# Fitting a nanobody to a glyoxalase-like protein

This site asks a binder to cover exposed nonpolar side chains while accommodating the polar and charged groups between them. It spans loops, helices and strands of a glyoxalase-like domain-containing protein from the Terrabacteria group. All structures and binding effects here are computed; none is measured.

Target sequence: MATEIQISFDANDPPKLAGFWAQALGYVQQPPPPGFATWEEFAVKNNIPFDSVDDYAAIIDPDGRGPRFLFQRVPEGKTAKNRVHLDIRPGLDAVARLVSLGATRVREHNDQTGHWVVMLDPEGNEFCVS

Starting nanobody: EVQLVESGGGLVQPGGSLRLSCAASGRTFSIDIMGWYRQAPGKGRELVAGIKARTGKTGYADSVKGRFTISRDNAKNTLYLQMNSLRPEDTAVYYCAFFSLLFALLGSKDFSYWGQGTLVTVSS

Here is the predicted structure of the unmutated complex.
């Protein structure tokens, strides 16, 4: 039995980056605990100080097959190329949609070894589409 | 599995000072926010002061701003509330609370931890 994983991103804007990846992957946002309609309602009811609920966001596969993605707020920006990146396979016709959601197209690779497009997410994290 | 024990309450004259302590034990690494709350007789529990674990950012209720200071000692795993210029309306049971917004986000019902409280009475 293989070990399950969770994917975690450091983010400057966790809700916004989570929203991009949810739409990119067909994931949904993790809902608040039962009994609350929104995370804001949860914070008010529990007397949580500050507007701290936006320091995190999570998205889940509605079919329960893929890993949870967690996004956590950090103050620093990205300064160098990521040494780990995601390869996603929505089909190459998704590149235009991903750009409209806030990704940046970097380059296309198409030869005997494969066909993919290198992209950046809204916070500049590299990922590949095929 | 976080346990919180408040201490430092007592009877004090108006204008006096008290320092409350909240000793924490257990797995506190996931705690994002800590706070002091109070509940006067016949009233709801209200936030007094809060501090974010990662940044140290603090916030205060208007009624205590300039008089109370929240701080912490990570080495001792202890949260403090320094209360100066105390007034009779500060009389209440004071509670510390620790929150993991991460655990709440991930669906855990064990996202908040509360102490049993310490009584502060400000009276001549």
């Amino acid at each position: 039995m293989a070990t399950e994983i969770q994917i975690s991103f450091d983010a400057n804007d966790p809700p916004k980056l989570a929203g991009f990846w949810a739409q990119a992957l067909g994931y949904v946002q993790q809902p608040p605990p039962p009994g609350f309609a929104t995370w804001e309602e949860f914070a008010v009811k529990n007397n949580i100080p500050f507007d701290s609920v936006d320091d995190y966001a999570a998205i889940i596969d509605p079919d329960g097959r893929g890993p949870r993605f967690l996004f956590q707020r950090v103050p620093e920006g990205k300064t160098a190329k990521n040494r780990v990146h995601l390869d996603i396979r929505p089909g190459l016709d998704a590149v235009a949609r991903l750009v409209s959601l806030g990704a940046t197209r970097v380059r296309e690779h198409n030869d005997q070894t494969g066909h993919w497009v290198v992209m950046l997410d809204p916070e500049g994290n590299e990922f590949c589409v095929s | 599995e976080v346990q919180l024990v408040e201490s430092g309450g007592g009877l004090v004259q108006p204008g006096g000072s008290l320092r409350l302590s909240c000793a924490a034990s257990g797995r506190t690494f996931s705690i994002d926010i800590m706070g002091w709350y109070r509940q006067a007789p016949g009233k709801g529990r209200e936030l007094v002061a809060g501090i974010k674990a990662r940044t140290g950012k603090t916030g205060y209720a208007d009624s205590v701003k300039g008089r109370f200071t929240i701080s912490r000692d990570n080495a001792k795993n202890t949260l403090y509330l320094q209360m100066n210029s105390l007034r009779p309306e500060d009389t209440a049971v004071y509670y510390c609370a620790f929150f993991s917004l991460l655990f709440a986000l991930l669906g855990s019902k064990d996202f908040s931890y509360w102490g049993q409280g310490t009584l502060v009475t400000v009276s001549s």

Numbering is sequential along each chain, with no antibody scheme. At the start, the binder's CDR3 lies against target residues including Trp39, Phe42, Ile48 and Tyr56, while CDR1, CDR2 and the framework meet the target loop from Asn47 to Asp55. Each design mutates the current lead, initially this nanobody, and only improvements carry forward.

## Serine in place of Leu101, phenylalanine in place of Leu102

The affinity prediction for this pair is a steep decline from the starting design. Binder Leu101 rests on target Ile48, Ser52 and Tyr56, and Leu102 on target Tyr56 and Leu70. The mutant cannot be placed reliably. Serine gives up nonpolar surface and phenylalanine adds bulk, so either could be responsible.

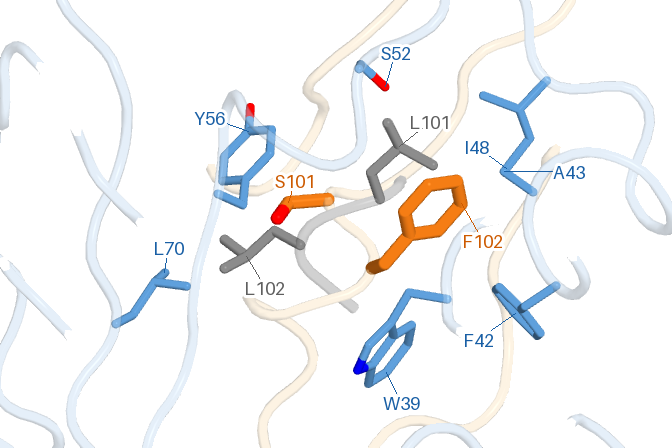
The Ser101 and Phe102 mutations near target Ile48, Tyr56 and Leu70, with old side chains gray, new ones orange and target residues blue. Here and below, any dashes link polar atoms that lie close in one sampled model; the text counts only contacts that most of the models share.

## Threonine in place of Leu105, leucine in place of Phe111

Applied to the current lead, these mutations strongly disfavor predicted binding. Binder Leu105 covers target Trp39 and strand residues Tyr56 to Ala58, while Phe111 meets target Phe42 and Asn46. No dependable binding mode emerges, perhaps because a hydroxyl enters a nonpolar patch or an aromatic contact is lost.

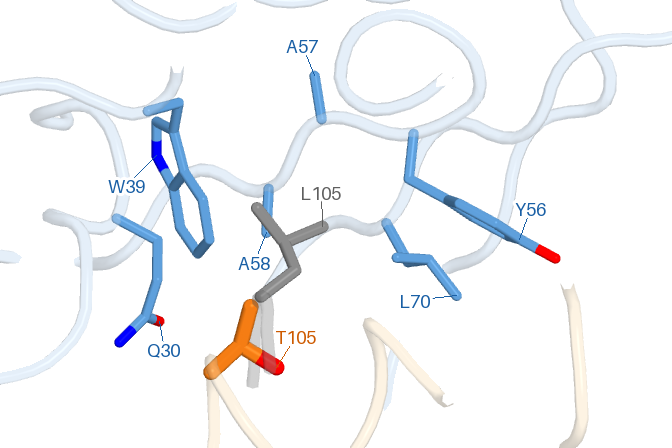
The Thr105 mutation, overlaid on the earlier pose, near target Trp39, Tyr56 and Ala58.

## Isoleucine in place of Gly50

Predicted affinity for the Ile50 design stays about the same, and the lead is unchanged. The CDR2 glycine only grazes target Phe50, whereas isoleucine sits against target Pro49. However, binder Ile33 loses both of those residues and Lys52 loses target Phe50, so gains and losses may cancel.

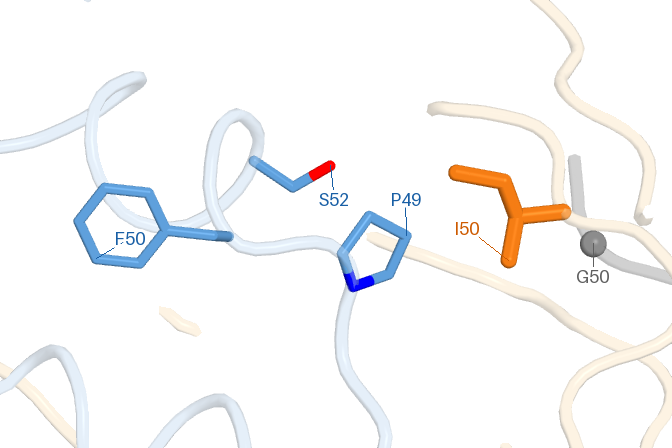
The Ile50 mutation beside target Pro49, Phe50 and Ser52.

## Arginine in place of Lys57, valine in place of Leu105

The computed result is an improvement, and this design becomes the current lead. In CDR2, Arg57 lies against target Phe50, which lysine hardly reached; a flat guanidinium group generally suits an aromatic neighbor. Val105 keeps leucine's contacts with target Trp39 and Tyr56 to Ala58, and the binder backbone gains hydrogen bonds to target Asn47 and Arg68. Neither mutation is tested alone, so the credit cannot be divided.

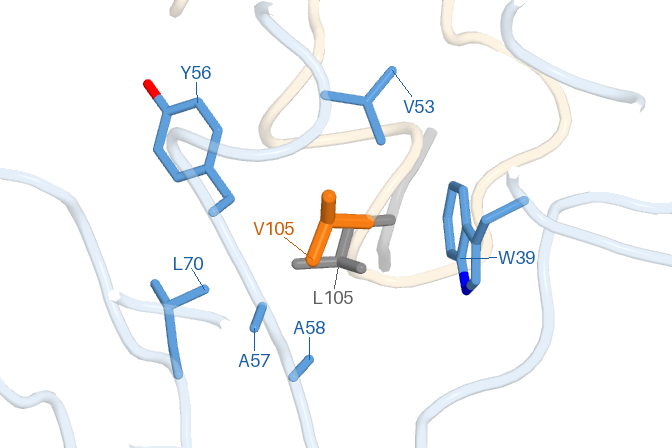
The Val105 mutation among target Trp39, Val53, Tyr56 and Ala57.

## Phenylalanine in place of Gly50, histidine in place of Lys109

Together these mutations heavily disfavor modelled binding. The new phenylalanine reaches target Pro49, but binder Leu47 loses that proline and Ile33 loses target Phe50. His109 also gives up lysine's contact with target Pro34. Despite a new salt bridge from binder Arg57 to target Asp51, the ring may crowd its neighbors, though its effect is not isolated.

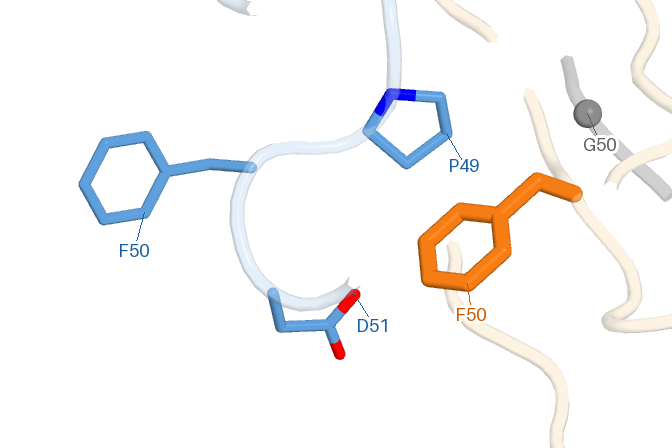
Phenylalanine in place of binder Gly50, near target Pro49, Phe50 and Asp51.

## Phenylalanine in place of Leu106, glycine in place of Phe111

Predicted affinity for this design falls sharply. Binder Leu106 contacts target Arg68 and hydrogen-bonds to it through the backbone, while Phe111 nestles among target Pro33, Phe36, Phe42 and Asn46. The mutant's placement is uncertain. Removing the ring from that aromatic cluster is a plausible cause, although Phe106 may contribute.

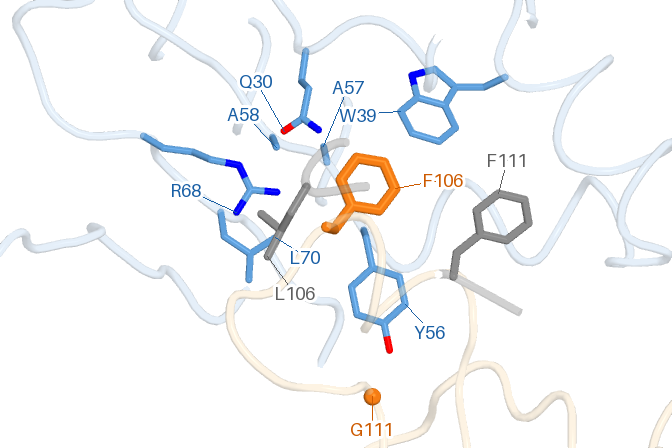
The design with Phe106 and Gly111, shown with target Trp39, Arg68 and Leu70.

## Isoleucine in place of Gly59

The prediction for Ile59 is an improvement, and it joins Arg57 and Val105 in the current lead. Glycine offers target Phe50 almost nothing, whereas isoleucine lays a branched hydrocarbon against the ring. Covering that ring probably explains the gain, possibly helped by restored contacts from binder Phe99 to target Pro49 and from Arg54 to the target's Arg73 backbone.

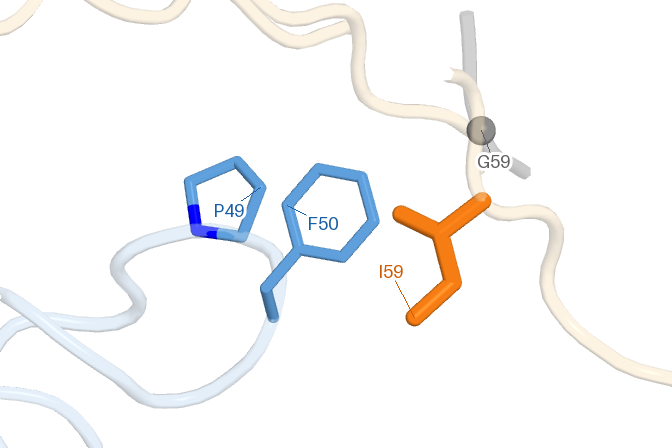
The Ile59 mutation beside target Pro49 and Phe50.

## Aspartate in place of Ile33, glutamate in place of Lys109

On the current lead, this pair is expected to disfavor binding greatly. In CDR1, Ile33 covers target Pro49 and Phe50. Aspartate keeps Phe50 and hydrogen-bonds to target Ser52, but leaves the proline and brings negative charge near target Asp55. Binder Asp32 also loses its hold on target Tyr56. Neither residue at binder position 109 makes a lasting contact here.

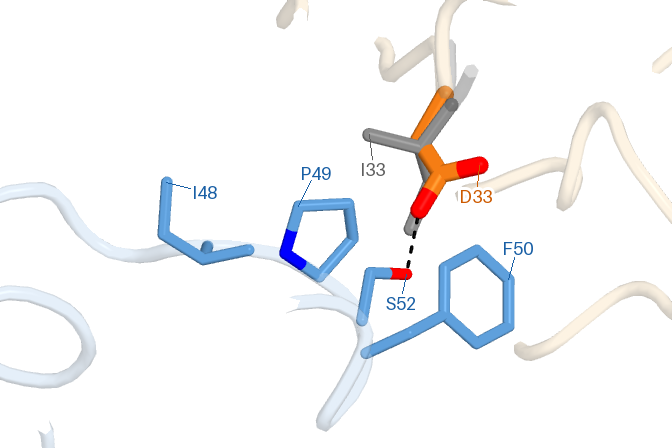
The Asp33 mutation near target Pro49, Phe50 and Ser52.

## Leucine in place of Phe99, phenylalanine in place of Leu102

Predicted affinity for this CDR3 design drops far below the lead. Binder Phe99 covers target Ile48 and Pro49, whereas leucine only brushes the proline. Phe102 meets the same target residues as Leu102, Tyr56 and Leu70. Lost packing at position 99 is the more visible explanation, but the two effects are not separated.

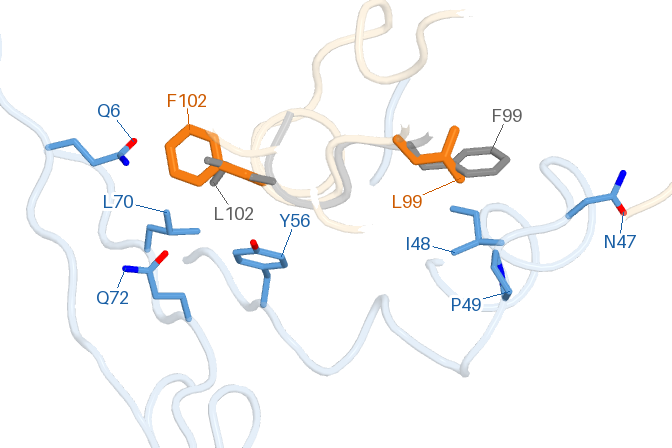
The Leu99 and Phe102 mutations with target Ile48, Pro49, Tyr56 and Leu70.

## Arginine in place of Met34, methionine in place of Phe99

The computed outcome is a large decline from the current lead. Binder Met99 keeps target Ile48 but loses Pro49, and Arg34 lacks even the original methionine's marginal contact with that proline. Position 34 usually faces a nanobody's core, so a charge there could also disturb the fold.

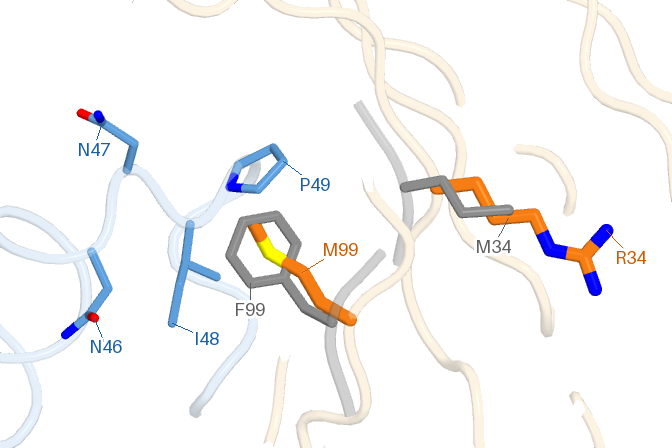
The Arg34 and Met99 mutations near target Asn47, Ile48 and Pro49.

## Aspartate in place of Ile33

Applied alone, Asp33 strongly disfavors predicted binding. It again trades target Pro49 for a hydrogen bond to Ser52, and binder Asp32 again releases target Tyr56. The earlier decline therefore does not require Glu109, and the new hydrogen bond appears to be poor compensation for the lost contacts.

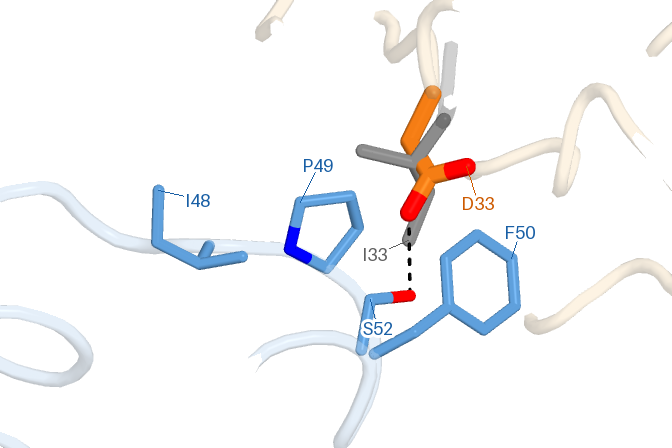
The lone Asp33 mutation with target Ile48, Pro49, Phe50 and Ser52.

## Serine in place of Phe29, aspartate in place of Ile33

Predicted affinity for this design goes up, and both mutations enter the current lead. Asp33 now keeps isoleucine's contacts with target Pro49 and Phe50, despite the like charge of target Asp55 nearby. Binder Asp32 retains target Tyr56, while Phe99 and Trp114 gain contact with target Asn47.

Ser29 is the only difference from the previous design, yet neither it nor the original phenylalanine steadily touches the target. It may act indirectly, letting CDR1 settle differently around the aspartate.

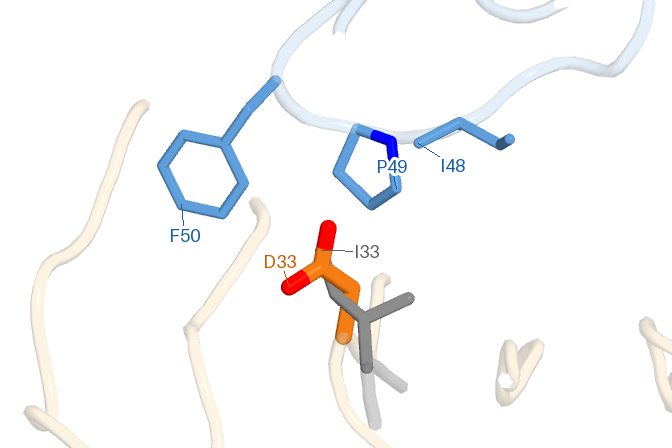
The Asp33 mutation beside target Ile48, Pro49 and Phe50.

## Valine in place of Arg57, phenylalanine in place of Leu101

The modelled effect is a severe decline from the current lead. Short Val57 scarcely reaches target Phe50, where arginine lay. Phe101 keeps target Ile48, Val53 and Tyr56 and adds Trp39, Phe42 and Ser52. Those extra contacts may reflect crowding, or may simply fail to offset the loss of arginine.

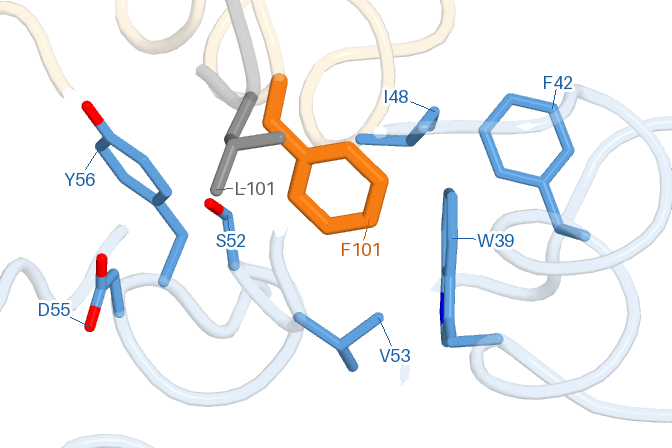
The Phe101 mutation among target Trp39, Phe42, Ile48 and Tyr56.

## Glutamate in place of Asp32, methionine in place of Phe99

Added to the lead, these mutations sharply disfavor computed binding. Binder Asp32 hydrogen-bonds to target Tyr56, and Phe99 spans target Asn47 to Pro49. The mutant has no trustworthy pose to inspect, but a longer acid could misplace the hydrogen bond, and methionine lacks the ring's broad face.

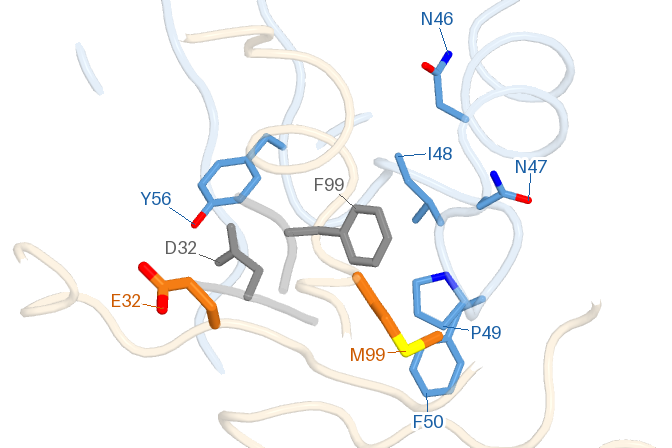
The Glu32 and Met99 mutations, overlaid on the earlier pose, near target Ile48, Pro49 and Tyr56.

## Glycine in place of Asp33

Predicted affinity for the Gly33 design goes down steeply. Aspartate's contacts with target Pro49 and Phe50 vanish, and binder Arg57 also loses target Phe50. Having a side chain here seems to matter more than relieving repulsion from target Asp55.

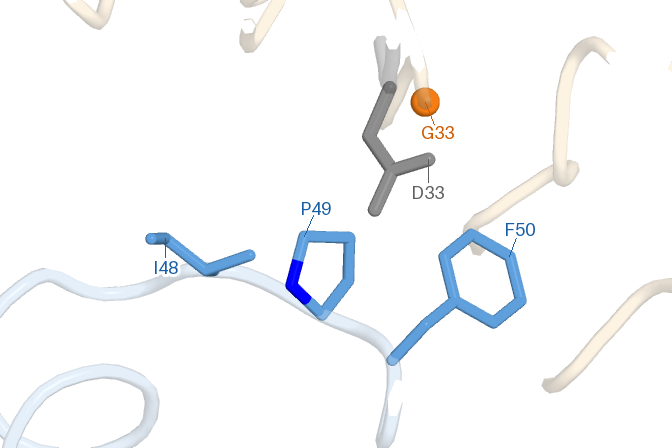
The Gly33 mutation near target Ile48, Pro49 and Phe50.

## The final design and what the target wants

The best design carries serine in place of Phe29, aspartate in place of Ile33, arginine in place of Lys57, isoleucine in place of Gly59 and valine in place of Leu105. Its predicted binding is far better than the starting nanobody's, and its interface is modelled with confidence.

Final sequence: EVQLVESGGGLVQPGGSLRLSCAASGRTSSIDDMGWYRQAPGKGRELVAGIKARTGRTIYADSVKGRFTISRDNAKNTLYLQMNSLRPEDTAVYYCAFFSLLFAVLGSKDFSYWGQGTLVTVSS

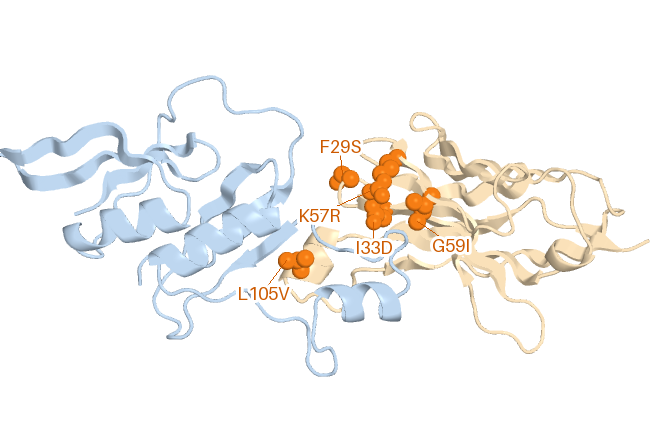
The final complex, with the target pale blue, the binder pale orange and the mutated side chains as orange spheres.

The predictions favor covering target Pro49 and Phe50 without displacing existing contacts. That means a long side chain such as arginine at binder position 57, a branched nonpolar one at 59 and phenylalanine at 99. Position 33 needs a side chain that packs, with aspartate favored only alongside Ser29. Added bulk at binder position 50 brings no predicted gain.

In CDR3, the favored design sets aliphatic Leu101, Leu102 and Val105 around target Tyr56, Leu106 against target Arg68 and aromatic Phe111 against target Phe42. Its polar anchors link binder Asp32, Tyr37 and Lys52 to target Tyr56, the Asn47 backbone and Asp55, respectively.

The predictions argue against polar residues at binder positions 101 and 105, phenylalanine in place of the CDR3 leucines, and removal of the rings at 99 and 111. These cautions all come from paired mutations, so the cost of each individual change remains uncertain.